A nanobody against a helix-turn-helix regulator

This site posed a problem of mixed chemistry: a binder had to cover hydrophobic side chains on helices and loops while accommodating both basic and acidic neighbours. The target was a helix-turn-helix transcriptional regulator from Eubacteriales, possibly one domain of it. Nothing here was measured; all structures and outcomes were computed.

Target sequence: MDYKKLKGARVAKGFTQEDMAEKLDISTKTYNRKELGIVEFNRREIAELVKALDLTNDEAGEIFLI

Starting nanobody: QVQLQESGGGLVQAGGSLRLSCAASGGTLIFKVMGWFRQAPGKEREFVAASSLSGDSTYYADSVRGRFTISRDNAKNTVYLEMNSLKPEDTAVYYCAADIFGVRYPDLEDEYLFWGQGTQVTVSS

Predicted structure:
Amino acid sequence: MDYKKLKGARVAKGFTQEDMAEKLDISTKTYNRKELGIVEFNRREIAELVKALDLTNDEAGEIFLI
Amino acid sequence: QVQLQESGGGLVQAGGSLRLSCAASGGTLIFKVMGWFRQAPGKEREFVAASSLSGDSTYYADSVRGRFTISRDNAKNTVYLEMNSLKPEDTAVYYCAADIFGVRYPDLEDEYLFWGQGTQVTVSS
């Protein structure tokens, strides 16, 4: 997973980590650890990220496929 | 926000036919696989059918092979399930599922990232 590209996509949409945590139904602390690569996102969370950030196929591939 | 929306469910007599549709809306994602799962009351959700993006690869559960046909309209990000010769055991909630990365095992529900809310199909004797 490209965590820097994920952060870039979030910032580009104007979302805070708190906004993202709410969308994923997790704590802001947990979201921060996941965006830093300390904890992995599960598949449900990946689907929610793709939806919330309105990612294209290419963007989702660059972020989530290594 | 992309959403999968099923339609076409309902009540039908045994031997009848229904056509389910599942449309992706609210986004521009291209789904490399789209398919159908179903869950009867008190049972686990089971695979029904799946189609690759091109439609060249189609997969069916043995219980529906020859009776159900899956097809896609890629311009609309829509998958269809034509159900013929329906039986009471086909009674279930039918769920649309889709994935953007492609799947290795199209009959495994864990391979699919996106899911619809389900549509009820009831087949009476």

Numbering is sequential along each chain, with no antibody scheme, and all mutations are in the binder. Initially, its CDR1 lay against target V50, T56 and N57, its CDR3 covered target R43 and the hydrophobic surface, and its N-terminus touched target K51.

When G27->S + I30->L went into CDR1, predicted affinity fell. Binder G27 had grazed target D54, and the I30 backbone had hydrogen-bonded to target N57. The mutant could not be placed reliably, so an altered loop shape was only a possible explanation.

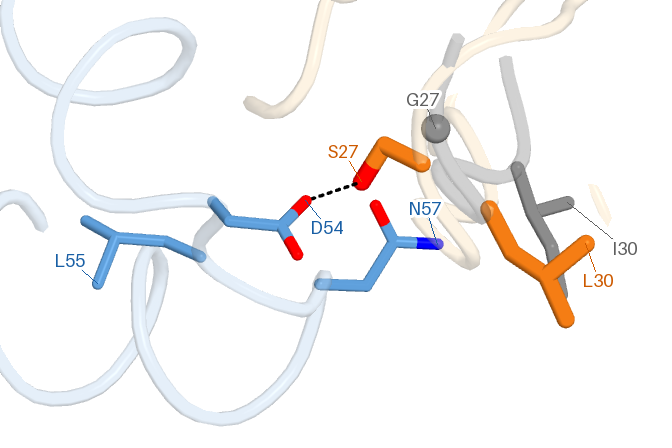
G27->S + I30->L near target D54, L55 and N57, with old side chains gray, new ones orange and target residues blue. Only one of the repeated predictions is pictured each time, with dashes for its possible hydrogen bonds; only those that persist from model to model count as bonds in the text.

Where F101->A + L113->F was made in CDR3, modelled affinity dropped sharply. Binder F101 had rested against target A60, F64 and L65, and L113 against target R43. No dependable pose emerged. Losing the ring at 101 plausibly cost hydrophobic contact, though neither mutation was tested alone.

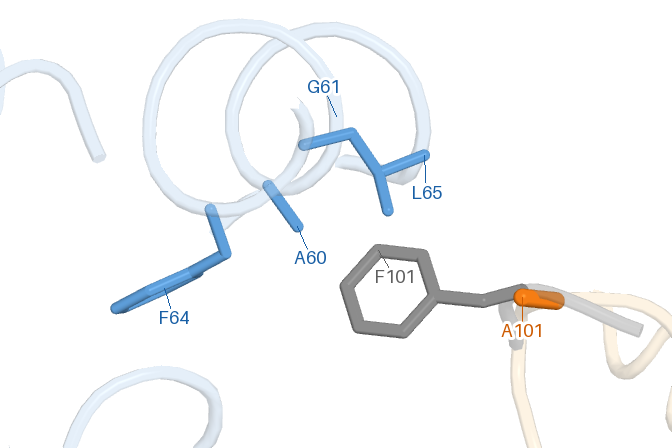
F101->A laid onto the earlier pose, with target A60, F64 and L65.

The mutant L29->M + I100->V + D110->F had much lower predicted affinity than the start. Binder L29 in CDR1 and I100 in CDR3 had both touched target V50, while the D110 backbone bonded to target R43. The new arrangement was uncertain, but the fit around V50 may have suffered.

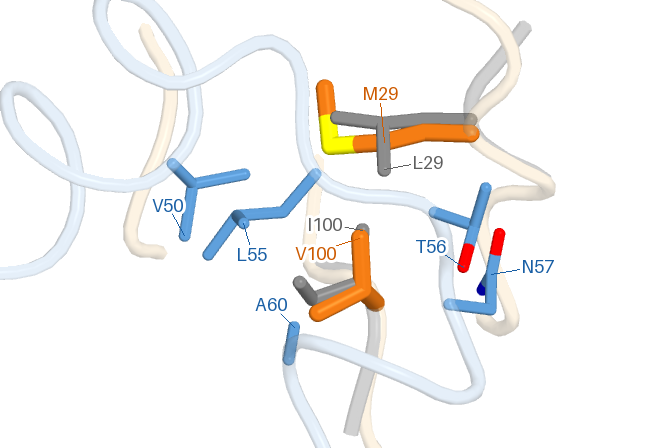
L29->M + I100->V laid onto the earlier pose, with target V50, T56 and N57.

With T28->R + E111->Q in the binder, predicted affinity rose. In CDR1, T28 had only brushed target N57. The longer, positive arginine formed salt bridges with target D54 and E59, hydrogen-bonded to the D54 backbone and lay against T56. In CDR3, position 111 lost its backbone bond to target R43, while I100 gained one to target N57. Charge pairing seemed the likeliest benefit, although it was not isolated. Both mutations were carried forward.

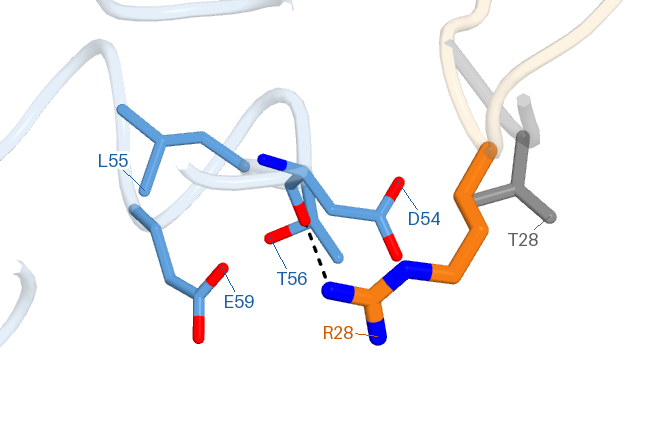
T28->R beside target D54, T56 and E59.

Where I30->T + F101->Y + R104->L was introduced, computed affinity declined. Binder T30 kept the backbone bond to target N57. Y101 exchanged packing on target A60 and L65 for contact with I66 and hydrogen bonds to the target backbone. L104 removed a CDR3 charge near target R43, but binder D99 lost its salt bridge there, and I100 left target V50. The new bonds apparently did not repay the losses.

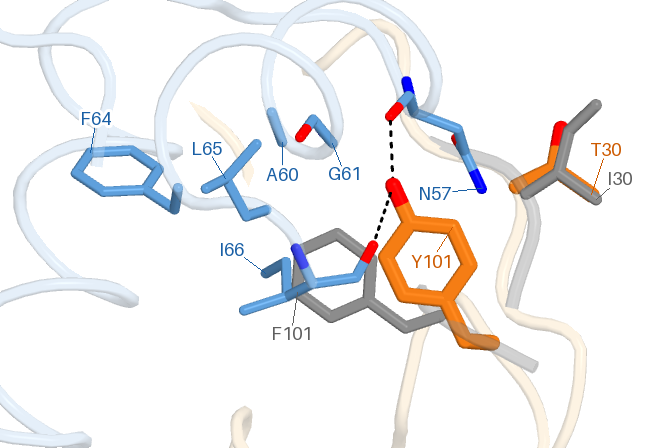
F101->Y + I30->T with target N57, A60, G61, L65 and I66.

For R28->Q + L29->T + F101->V, predicted affinity was far below that of the best design so far. There was no trustworthy pose, but glutamine could not replace the salt bridges to target D54 and E59, and the two smaller side chains presumably covered less hydrophobic surface.

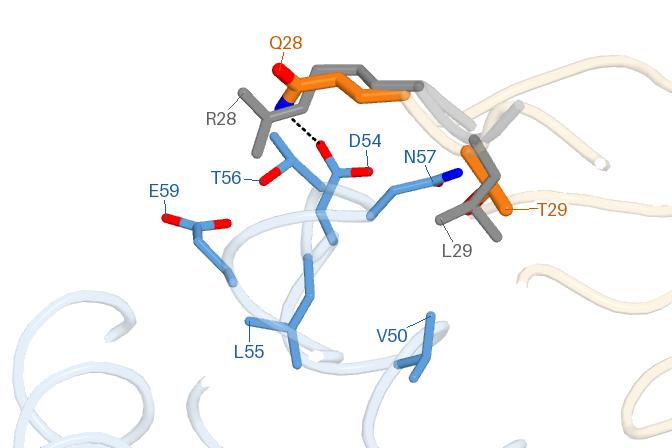
R28->Q + L29->T with target V50, D54, T56 and E59.

Putting L29->I + L113->F into the binder raised predicted affinity. I29 kept target V50 and T56 and added N57. F113 lay across target R43, R44 and A47, where a flat ring could suit the long arginine side chains. Binder F101 now met target R43, I46 and I66, although the D99 salt bridge disappeared. This became the best design so far, suggesting that the earlier loss with L113->F owed more to F101->A.

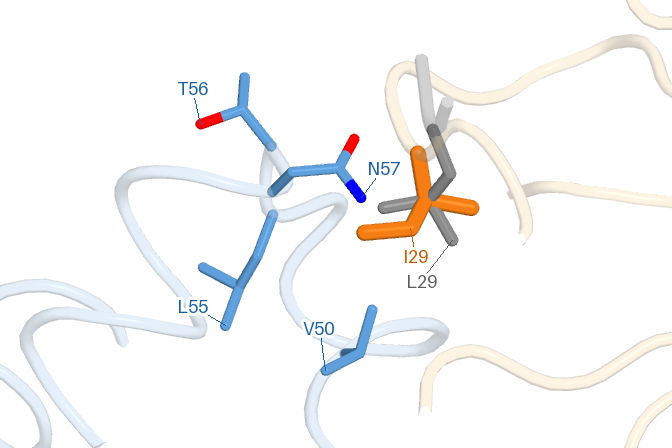
L29->I beside target V50, T56 and N57.

Where R104->Y + F113->E was made, modelled affinity fell. Binder E113 formed a salt bridge with target R43 and still touched R44 and A47, while Y104 had no lasting contact. Even with binder D99 also pairing with R43, the added salt bridges apparently did not make up for the replaced side chains.

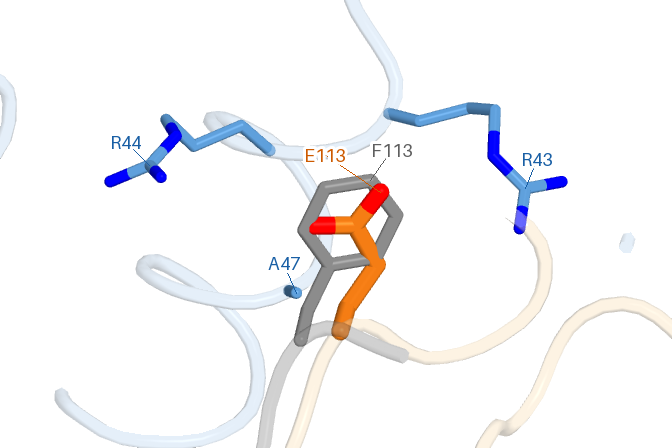
F113->E beside target R43, R44 and A47.

The mutant G26->N + R104->Y had lower predicted affinity than the best design so far. CDR1 position 26 only skimmed target D54 before and after. Tyrosine at 104 removed the like-charge encounter with target R43 but also most of the packing there. These contacts did not clearly explain the decline.

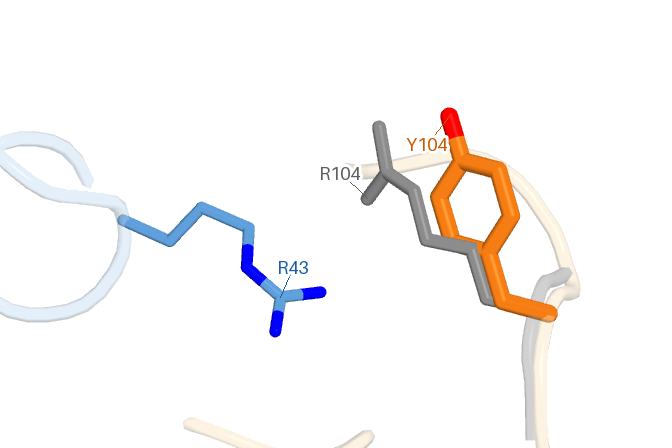
R104->Y near target R43.

When F101->Y + F113->Q went in, predicted affinity fell steeply. Binder Y101 retained the ring's contacts and hydrogen-bonded to the backbone of target R43, but Q113 touched only target A47, and I100 lost target V50. Reduced packing against the two target arginines was a plausible cost.

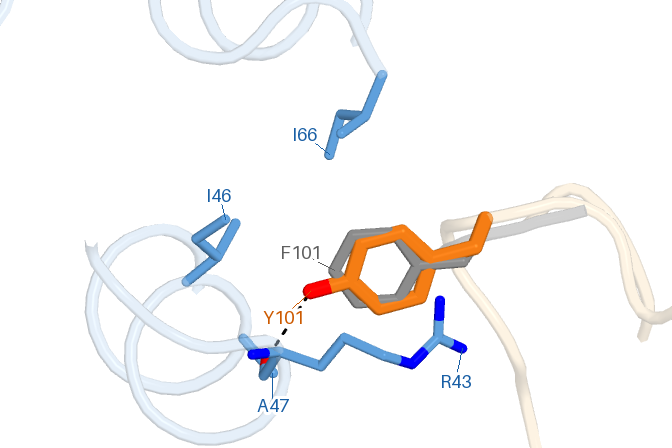
F101->Y among target R43, I46, A47 and I66.

Where V33->Y + S52->N + V103->T was made, one mutation in each CDR, computed affinity climbed. None of these positions held a steady target contact before or after. Binder I100 gained target I66, and R104 no longer sat against the similarly charged target R43, so the effect may have come indirectly through loop shape. All three mutations were kept.

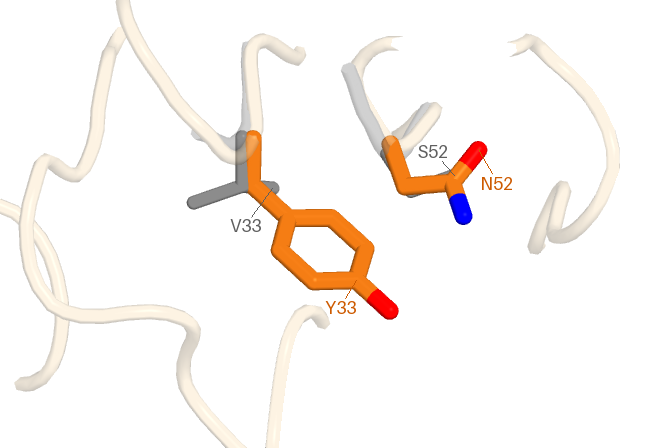
V33->Y + S52->N, with no target residue close enough to draw.

For I29->L + K32->P + F113->L, predicted affinity was much lower than for the new best design so far. Binder L29 still packed, but L113 reached only target R43, and F101 shifted from target R43 and I46 toward A60 and L65. The ring at 113 may have helped position F101, though proline could also have distorted CDR1.

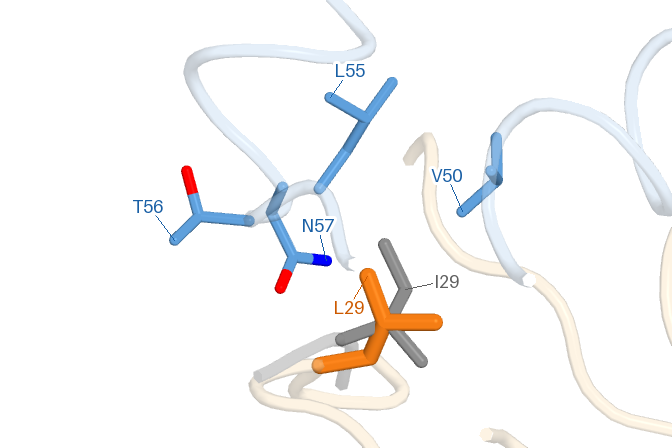
I29->L beside target V50, T56 and N57.

Introducing K32->D + F113->W lowered modelled affinity greatly. Binder position 32 lost its faint contact with target I66. W113 left target R44 and A47 for I46 and I66, while F101 lost target R43 and I100 lost target V50 and I66. The larger ring seemed to compete with its own neighbours.

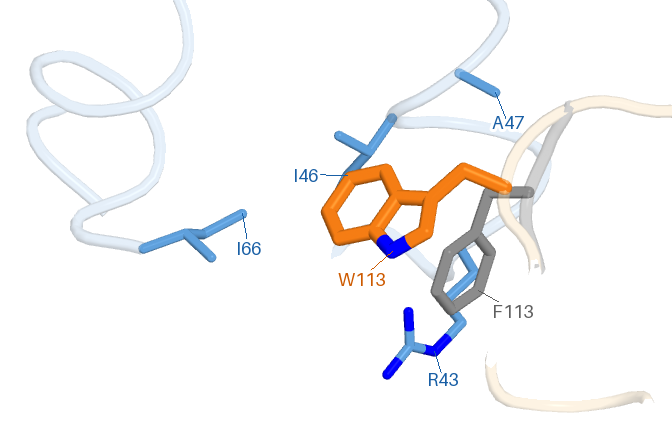
F113->W with target R43, I46 and I66, the old binder laid onto the new pose.

Where I29->V + K32->L + F101->Y was made, predicted affinity plunged. Binder I29 had covered target V50 and N57, and F101 target R43, I46 and I66. Shortening one and adding a hydroxyl to the other might have spoiled the fit, but no reliable pose showed how.

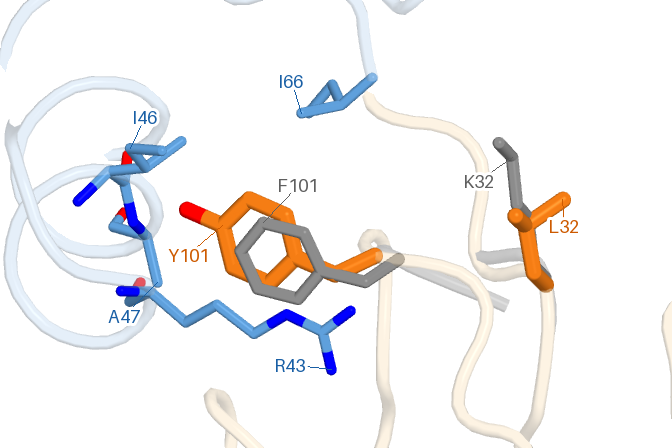
F101->Y + K32->L laid onto the earlier pose, with target R43, I46 and I66.

The mutant I100->V + F114->G had far lower computed affinity than the best design so far. In CDR3, I100 had spanned target V50 and I66, and F114 had covered target A47 and K51. Both mutations removed nonpolar bulk, a likely cost, although the complex could not be modelled confidently.

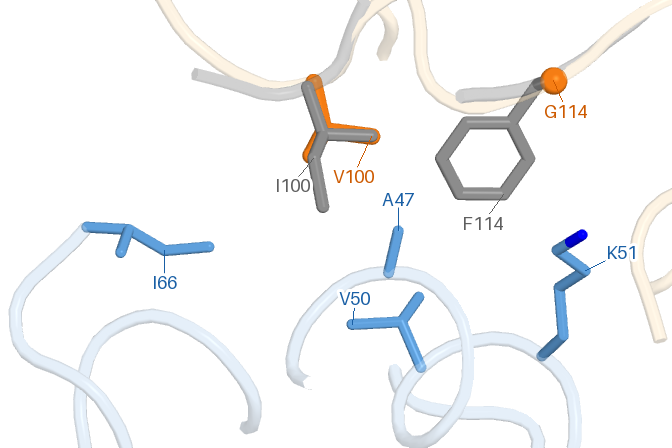
I100->V + F114->G laid onto the earlier pose, with target A47, V50, K51 and I66.

When I30->Q + F101->W went in, predicted affinity dropped a long way. Binder Q30 preserved the backbone bond to target N57, and W101 added target A47 to the ring's contacts, but I100 lost target V50. The extra bulk may have displaced that neighbour.

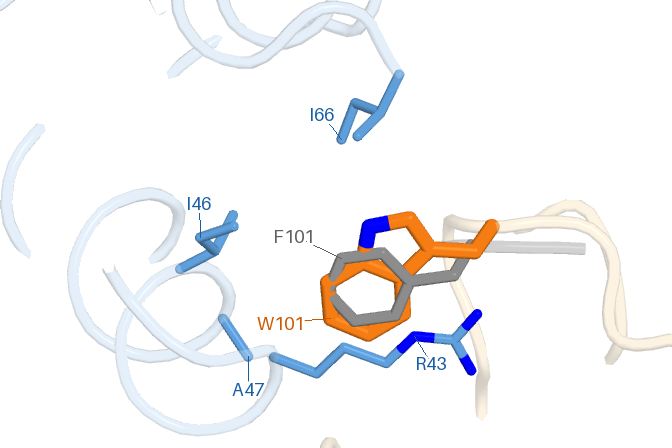
F101->W among target R43, I46, A47 and I66.

Where I100->F + F101->M + F114->Q was made, modelled affinity sank heavily. The original three side chains had covered target R43, I46, A47, V50, K51 and I66. With no credible new pose, I could only infer that the replacements matched this surface poorly.

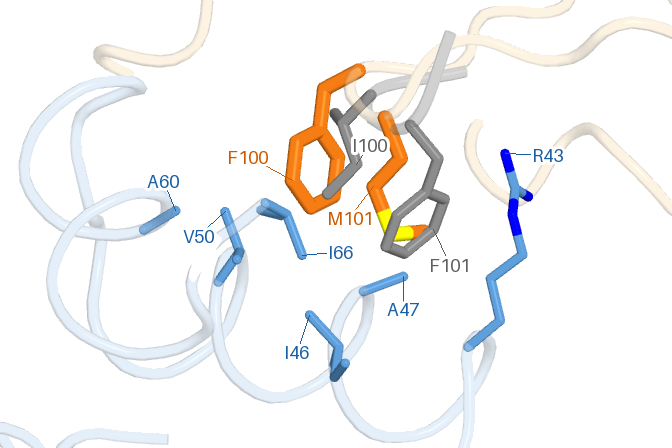
F101->M + I100->F with target R43, I46, V50 and I66.

For Q111->Y + F113->W, predicted affinity was far below the best design so far. Binder Q111 had hardly met target R43, whereas F113 had packed against it. The placement was uncertain, but a second loss involving W113 suggested that this ring was too large.

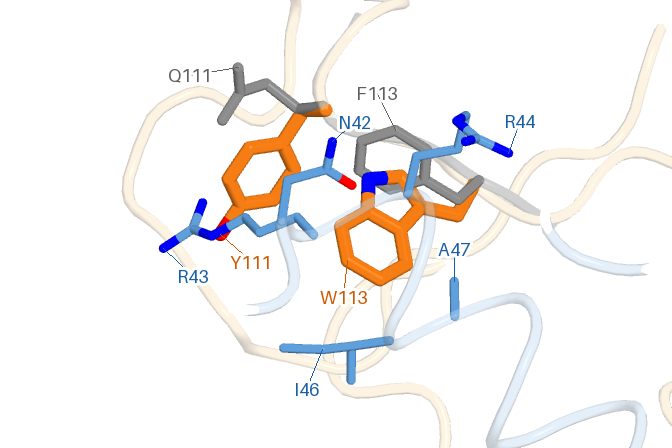
F113->W + Q111->Y laid onto the earlier pose, with target R43, R44 and A47.

Putting I30->D + F101->W into the binder cut predicted affinity severely. Aspartate brought charge to the position whose backbone had bonded to target N57, and tryptophan enlarged the ring that had faced target I46 and I66. No settled pose distinguished their effects.

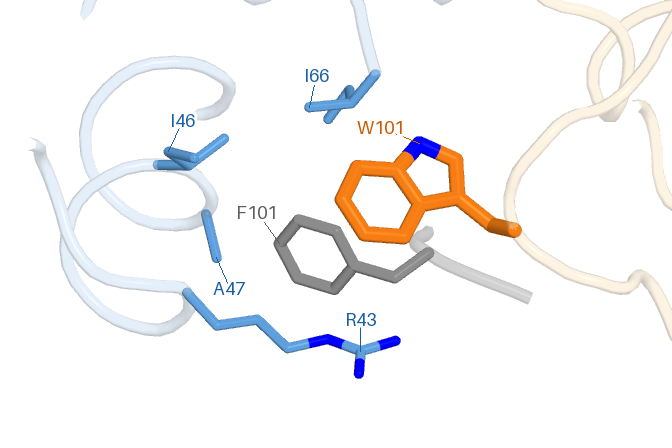
F101->W beside target R43, I46, A47 and I66.

The best design overall carried T28->R + L29->I + V33->Y + S52->N + V103->T + E111->Q + L113->F. It had a confidently modelled interface and was predicted to bind far better than the start.

Final sequence: QVQLQESGGGLVQAGGSLRLSCAASGGRIIFKYMGWFRQAPGKEREFVAASNLSGDSTYYADSVRGRFTISRDNAKNTVYLEMNSLKPEDTAVYYCAADIFGTRYPDLEDQYFFWGQGTQVTVSS

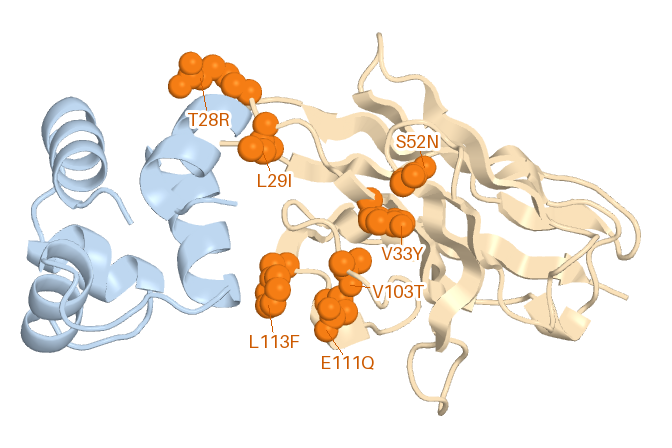
The final complex, with the target pale blue, the binder pale orange and side chains that differ from the start as orange spheres.

In CDR1, the predictions favored arginine at 28 for target D54 and E59, isoleucine at 29 against target V50 and N57, and isoleucine at 30 with its backbone bonded to N57. In CDR3 they favored isoleucine at 100 across target V50 and I66, and three phenylalanines: 101 against target R43, I46 and I66, 113 against target R43, R44 and A47, and 114 against target A47 and K51. Because mutations always came in groups, each preference remained an inference. Overall, the models favored opposite charge at the acidic patch and closely fitted nonpolar side chains elsewhere, even beside the target's arginines. They argued against shrinking or enlarging those CDR3 side chains, or trading them for extra hydrogen bonds and salt bridges.